# Designing a nanobody against a Zn-ribbon OB-fold protein

The target is a Zn-ribbon domain-containing OB-fold protein from Halobacteria.

Target sequence: MSDTTKPDAPEPSNATQEYWKATTEDQLVLPYCLDCEDYFFYPRGYCPNCMSANIEYREASGEAELVSYTTVYRPPAPSLQERAPYINAIVRLEEGVQMMSNIEAESEEHLEVGMPVEVTFVETSGEYKLPYFEPAGGE

Starting nanobody, numbered sequentially along the chain: EVQLVESGGGLVQTGGSLRLSCTASGSISVFQIMGWYRQVPGTQYELVAGINLKDITRYEDSVKGRFTISRDNAKNTLYLQMNSLKPEDTGMYYCAGEYIFQLRESWGQGTQVTVSS

Here is the predicted structure of the unmutated complex.
Amino acid sequence: MSDTTKPDAPEPSNATQEYWKATTEDQLVLPYCLDCEDYFFYPRGYCPNCMSANIEYREASGEAELVSYTTVYRPPAPSLQERAPYINAIVRLEEGVQMMSNIEAESEEHLEVGMPVEVTFVETSGEYKLPYFEPAGGE
Amino acid sequence: EVQLVESGGGLVQTGGSLRLSCTASGSISVFQIMGWYRQVPGTQYELVAGINLKDITRYEDSVKGRFTISRDNAKNTLYLQMNSLKPEDTGMYYCAGEYIFQLRESWGQGTQVTVSS
């Protein structure tokens, strides 16, 4: 029986395998376009700036700042409804890219736009973890 | 969520042409990359043609020079012009978009392209 308190495991594609494999070692990796010499977020293997496939994965620091957040009470996906309410957020990684994730906090009471957050890897029902974020310094 | 609906598939003879359309239920500017994919039997979907927000494109080698991807932001529509069709182009073609900031994408239900000899 899967643990109902844990999120469902992700299902990696060929393009996203490097990203998900890194999470098993508590590492966040980002695609890096060798032609643009810059990071991007979506790990599907094509640079959204130039459409190049000349991509490698590089470990990110896991440091970010909170750009926006909201508490989700009625998520559209059935698999997420059991875990509501949760705090969905956009964070800006130190490497300059933004990503959507969840904030691990008791409530949004202590959250503030611009505050530092750091990656925390959340167990799933499978082998891969989810890179969520938490207030830096354990808040 | 933006919904995508493909049209324009059908039966065509070798050497013929088809134009696929993908109409979105909302702004296609929410996608950092949109593309046309086809399913390789027994495997994963393969990108046939892709386009980003700056209209920079990428094509699979086997279709380069024969297929043209384009989009019309005012109509929220993505196109694939398919010329000089070959039997090996036969397959189910899907429109898909990758959302900005998210590990999330929208996919259409697919449109069948069949190229007879």

All structures here are computed, so read every effect on binding as a prediction, not a measurement.

## CDR1, CDR2 and the target loop around P48

How does I33L affect the binder's recognition of the target?

Prediction: Recognition suffers. Like isoleucine, leucine at this CDR1 position rests against target Y46, P48 and M51. The partners are the same, so the contacts do not explain the loss, though leucine's different branching may fit less well. The starting design remains the baseline.

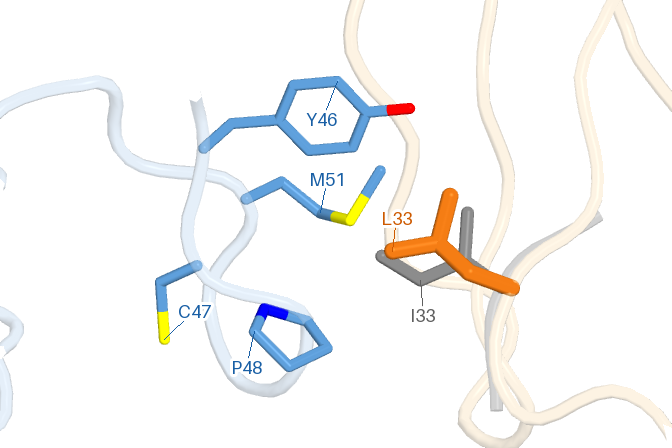
I33L beside target Y46, P48 and M51, with the old side chain gray, the new one orange and target residues blue. Each close-up shows one of several predicted models, with close polar atoms joined by dashes; the text counts only contacts that most of the models share.

Does the I51P variant gain or lose affinity?

Prediction: It loses a great deal. Binder I51, in CDR2, only grazes target M51, yet with proline the binder has no reliably modelled placement. Proline restricts the backbone and removes an amide hydrogen, so it may distort the structure supporting CDR2. The edit is dropped.

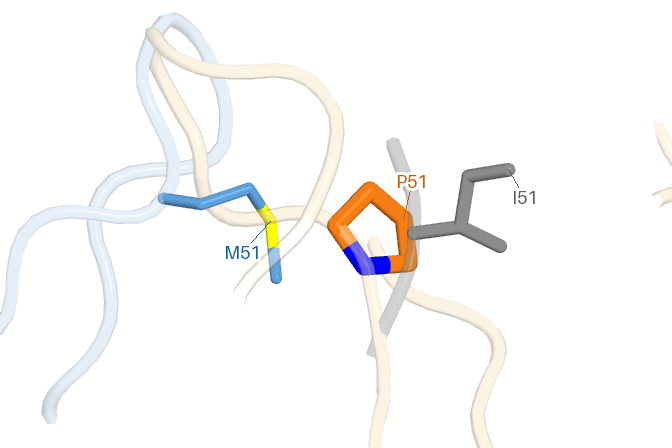
I51P near target M51, with the variant laid onto the baseline's pose.

How would you characterise the effect of N52Y on binding?

Prediction: Strongly unfavourable. In CDR2, N52 hydrogen-bonds to the backbone of target P48 and N49 and lies against target M51. The tyrosine variant yields no dependable complex and is discarded. Its ring may be too bulky for a site so close to the target's backbone.

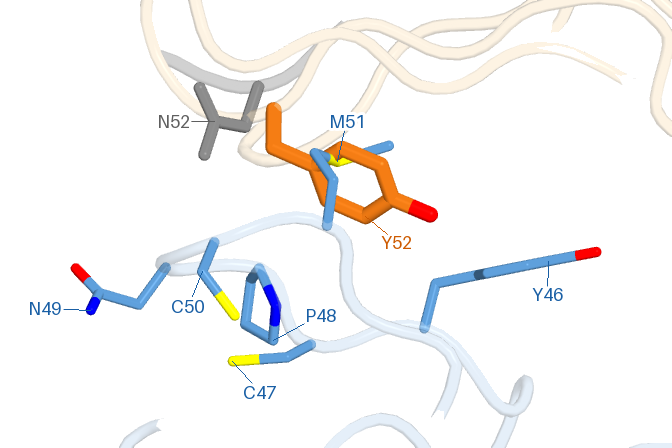
N52Y superimposed on the baseline's pose, beside target Y46 through M51.

Is binding tighter, looser or the same with N52M?

Prediction: Much looser. Methionine is flexible, but it is longer than asparagine and cannot donate its hydrogen bonds to the target backbone. Either difference could matter; the binder's placement is too uncertain to tell. The baseline keeps N52.

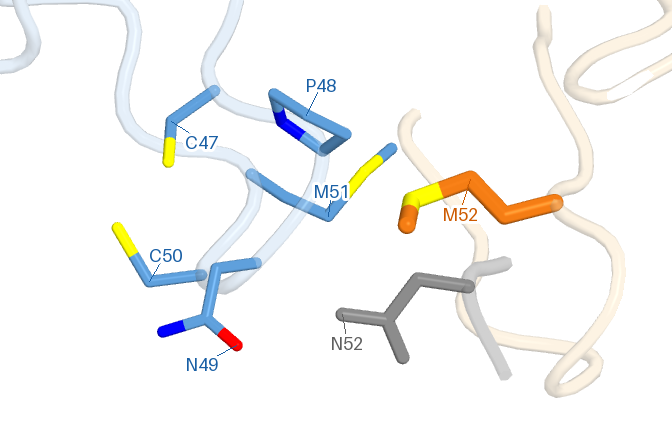
N52M next to target P48, N49 and M51.

What does I33S do to recognition of the target?

Prediction: Recognition worsens. Isoleucine spans target Y46, P48 and M51, whereas serine merely brushes Y46. A small polar side chain probably leaves this hydrophobic patch poorly covered, and I33 stays.

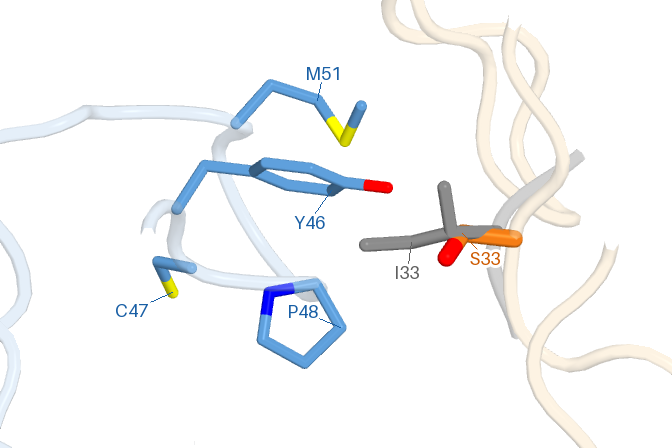
I33S facing target Y46, P48 and M51.

Does N52D raise or lower affinity?

Prediction: It lowers affinity sharply. Aspartate is about the size of asparagine, yet no convincing bound arrangement emerges. It replaces a hydrogen-bond donor with a negative charge, which likely sits badly near the backbone carbonyls of target P48 and N49. The baseline is unchanged.

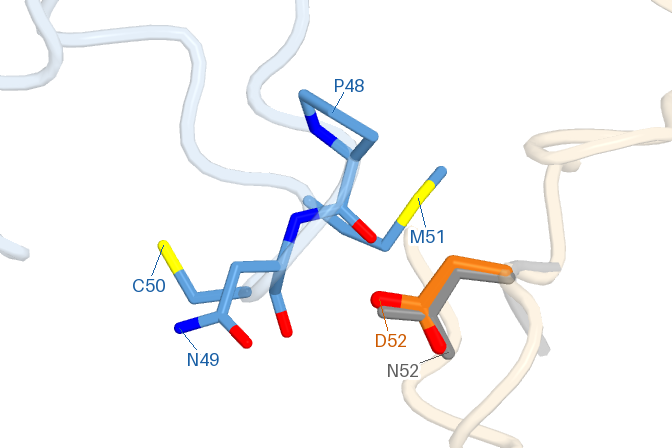
N52D overlaid on the baseline's pose, near target P48 through M51.

## CDR3 and target R44

What is the effect of E98D on binding?

Prediction: Favourable; binding improves. Both acids at this CDR3 position touch target Y42 and R44 and form a salt bridge with R44. The contacts alone do not explain the gain, but the shorter aspartate may hold the charge pair with less loss of flexibility. E98D enters the baseline.

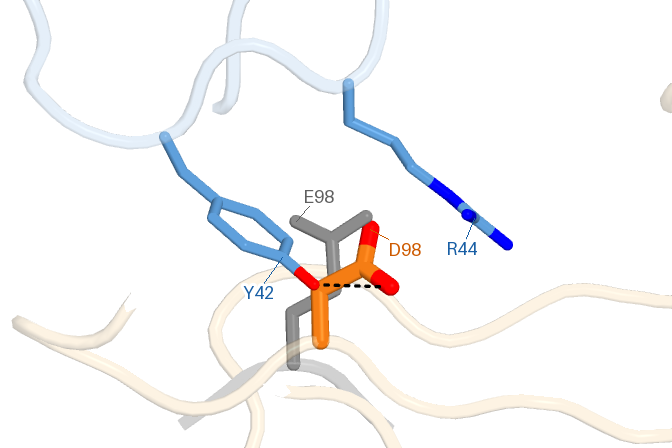
E98D alongside target Y42 and R44.

What is the verdict on Y99A: tighter, looser or the same?

Prediction: Looser. Neither residue at this CDR3 position keeps a steady contact with the target. Elsewhere, binder Y37 loses its packing against target R44, while binder F101 gains packing against target M100. The tyrosine may act indirectly by supporting the shape of CDR3, and it is retained.

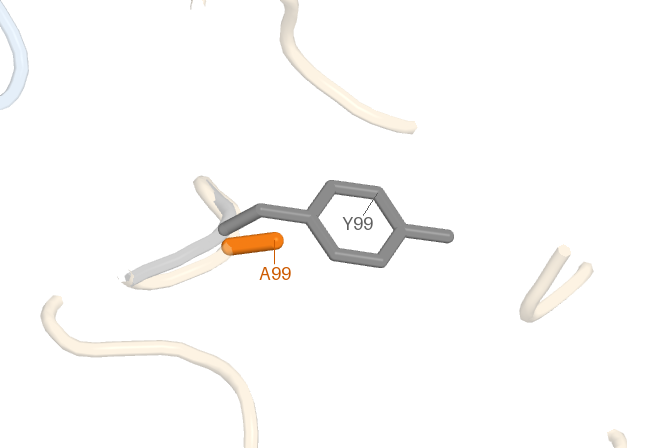
Y99A, with no target residue near enough to be drawn.

## The target loop around P48 and the surfaces facing CDR3

How does N52T change recognition of the target?

Prediction: Recognition improves. Threonine gives up the hydrogen bonds to the backbone of target P48 and N49, and nestles against target P48 and M51. New hydrogen bonds appear elsewhere, from binder Q32 to the backbone of target F41 and from binder D98 to that of target R44. A compact, uncharged residue may let the whole binder settle better. N52T joins E98D in the baseline.

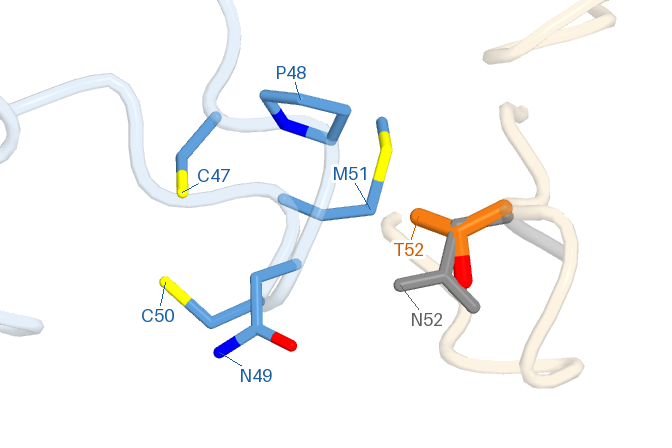
N52T beside target P48, N49 and M51.

Does I33Q + F101K gain or lose affinity?

Prediction: It loses heavily. In the baseline, I33 meets target P43, Y46, P48 and M51, and glutamine keeps only M51. In CDR3, K101 preserves phenylalanine's contacts with target I90, Q98 and M99 and its backbone hydrogen bond to target M100. Binder Q32 also loses target P43, and binder Y37 lets go of target R44. The lost hydrophobic cover suggests a role for I33Q, but neither edit is tested alone. Both are dropped.

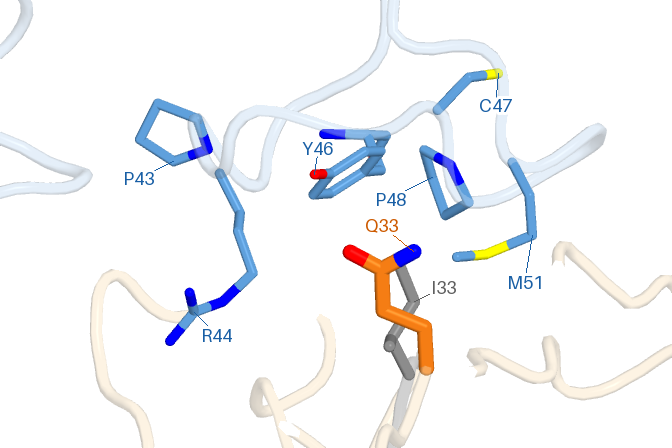
The I33Q edit among target P43, Y46, P48 and M51.

How would you describe the effect of I56V + L103I?

Prediction: Favourable; binding strengthens. In CDR2, V56 touches target C50 as isoleucine does. In CDR3, I103 keeps leucine's place against target T16, Y19, W20, F41 and Y42, a largely aromatic surface suited to a hydrophobic side chain. The unchanged contacts reveal neither the reason for the gain nor which edit supplies it. Both pass into the baseline.

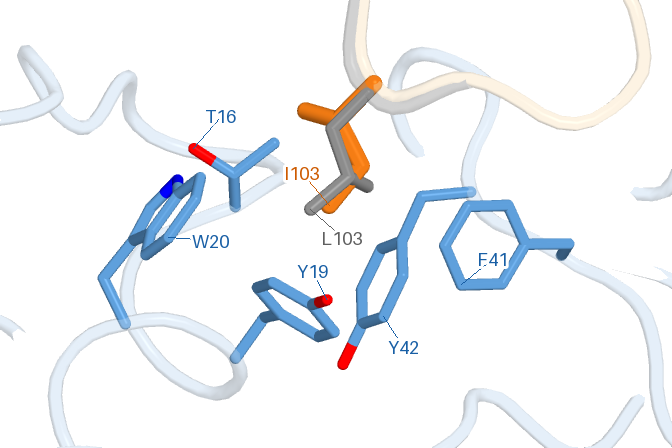
The L103I edit against target T16, Y19, W20, F41 and Y42.

Does T52N make binding tighter, looser or no different?

Prediction: Looser. Asparagine recovers its hydrogen bonds to the backbone of target P48 and N49, but the packing against P48 disappears, as does the bond from binder Q32 to target F41. Local hydrogen bonds seem to matter less here than overall fit. T52 stays.

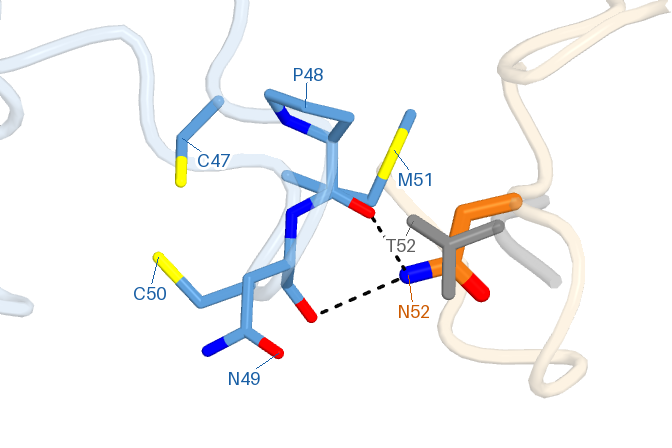
T52N next to target P48, N49 and M51.

## Target R44, Y46 and the strand at M100

What happens to recognition with G97S + D98W?

Prediction: Recognition suffers badly. Binder position 97, in CDR3, makes no lasting target contact as either residue. W98 still lies against target P43 and R44, but lacks aspartate's salt bridge to R44 and its hydrogen bond to that residue's backbone. The hydrogen bonds from binder Q32 to target F41 and binder Y37 to target R44 also vanish. Losing the acid is a plausible cause, although G97S may contribute. Neither edit is kept.

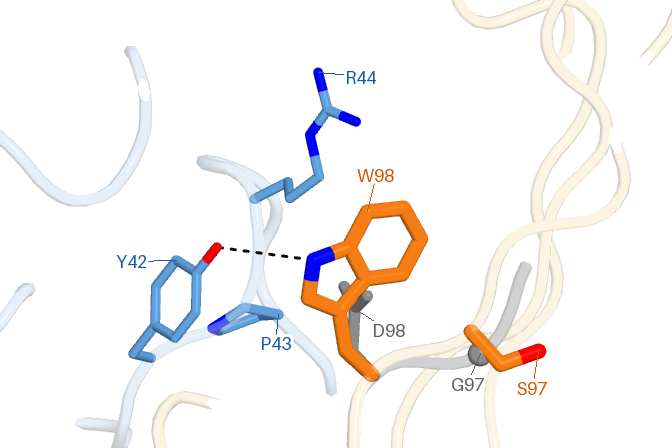
G97S + D98W near target Y42, P43 and R44.

Does affinity rise or fall with I33F + R58Y?

Prediction: It falls steeply. F33 keeps target M51 and reaches R44, but leaves P43, Y46 and P48. In CDR2, Y58 still touches target M51, without arginine's hydrogen bond to its backbone or contact with target Y46. Binder Q32 and Y37 lose contacts too, while binder D98 and E105 gain contact with target Y42, and binder I103 with target P43. The rings may fit this loop poorly, though their effects cannot be separated. The baseline stands.

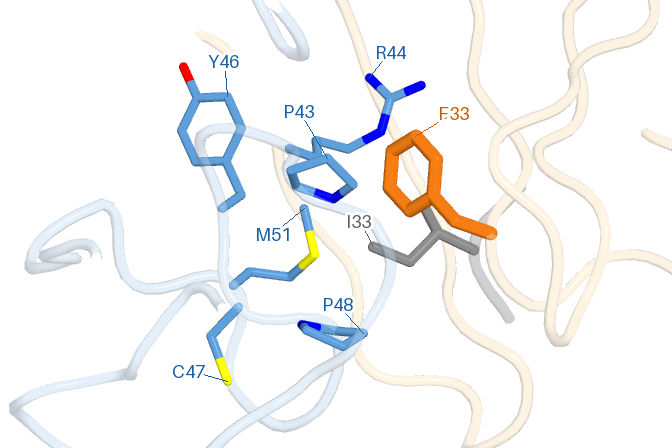
The I33F edit beside target P43, R44, Y46, P48 and M51.

What is the verdict on binding with F101G?

Prediction: Looser. Glycine preserves the backbone-to-backbone hydrogen bond with target M100, but has no side chain to lay against target I90, Q98 and M99. The ring's packing probably adds to binding, and glycine may also make CDR3 more flexible. F101 is retained.

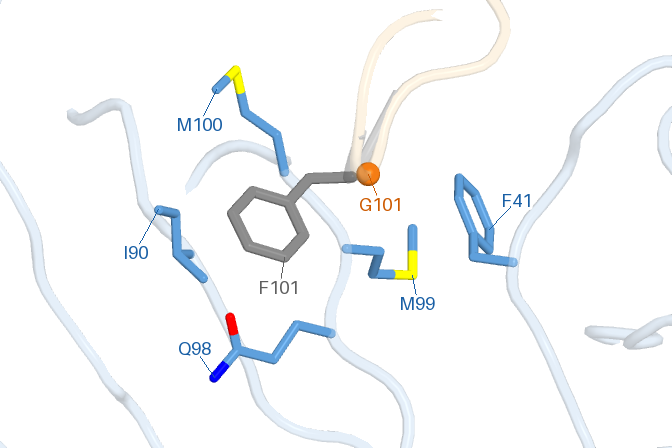
F101G facing target I90, Q98, M99 and M100.

## The whole interface

The best design carries N52T + I56V + E98D + L103I. It is predicted to bind far better than the starting nanobody, and its interface is modelled with confidence.

Final sequence: EVQLVESGGGLVQTGGSLRLSCTASGSISVFQIMGWYRQVPGTQYELVAGITLKDVTRYEDSVKGRFTISRDNAKNTLYLQMNSLKPEDTGMYYCAGDYIFQIRESWGQGTQVTVSS

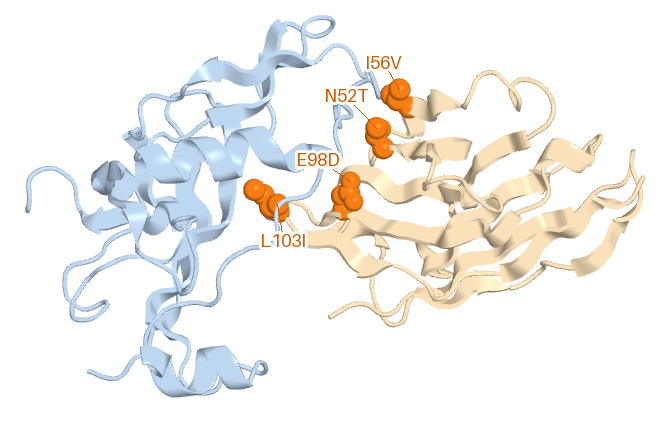
The final complex, with the target pale blue, the binder pale orange and side chains that differ from the start as orange spheres.

Against the target loop from Y46 to M51, the predictions favour isoleucine at binder position 33 and a small, uncharged residue at 52, with threonine ahead of asparagine. Binder L47, V56 and R58 complete this patch.

At target R44, they favour a short acid at binder position 98, accompanied by a salt bridge from E105 and packing from framework Y37 and W107. Further along CDR3, the favoured design lays F101 against the target's strands and a branched hydrophobic residue at 103 against the aromatic surface around target W20.

The predictions argue against proline at binder position 51, bulky or acidic residues at 52, and leucine or serine at 33. They also discourage stripping the ring from binder F101, or from Y99, even though that tyrosine makes no steady contact with the target.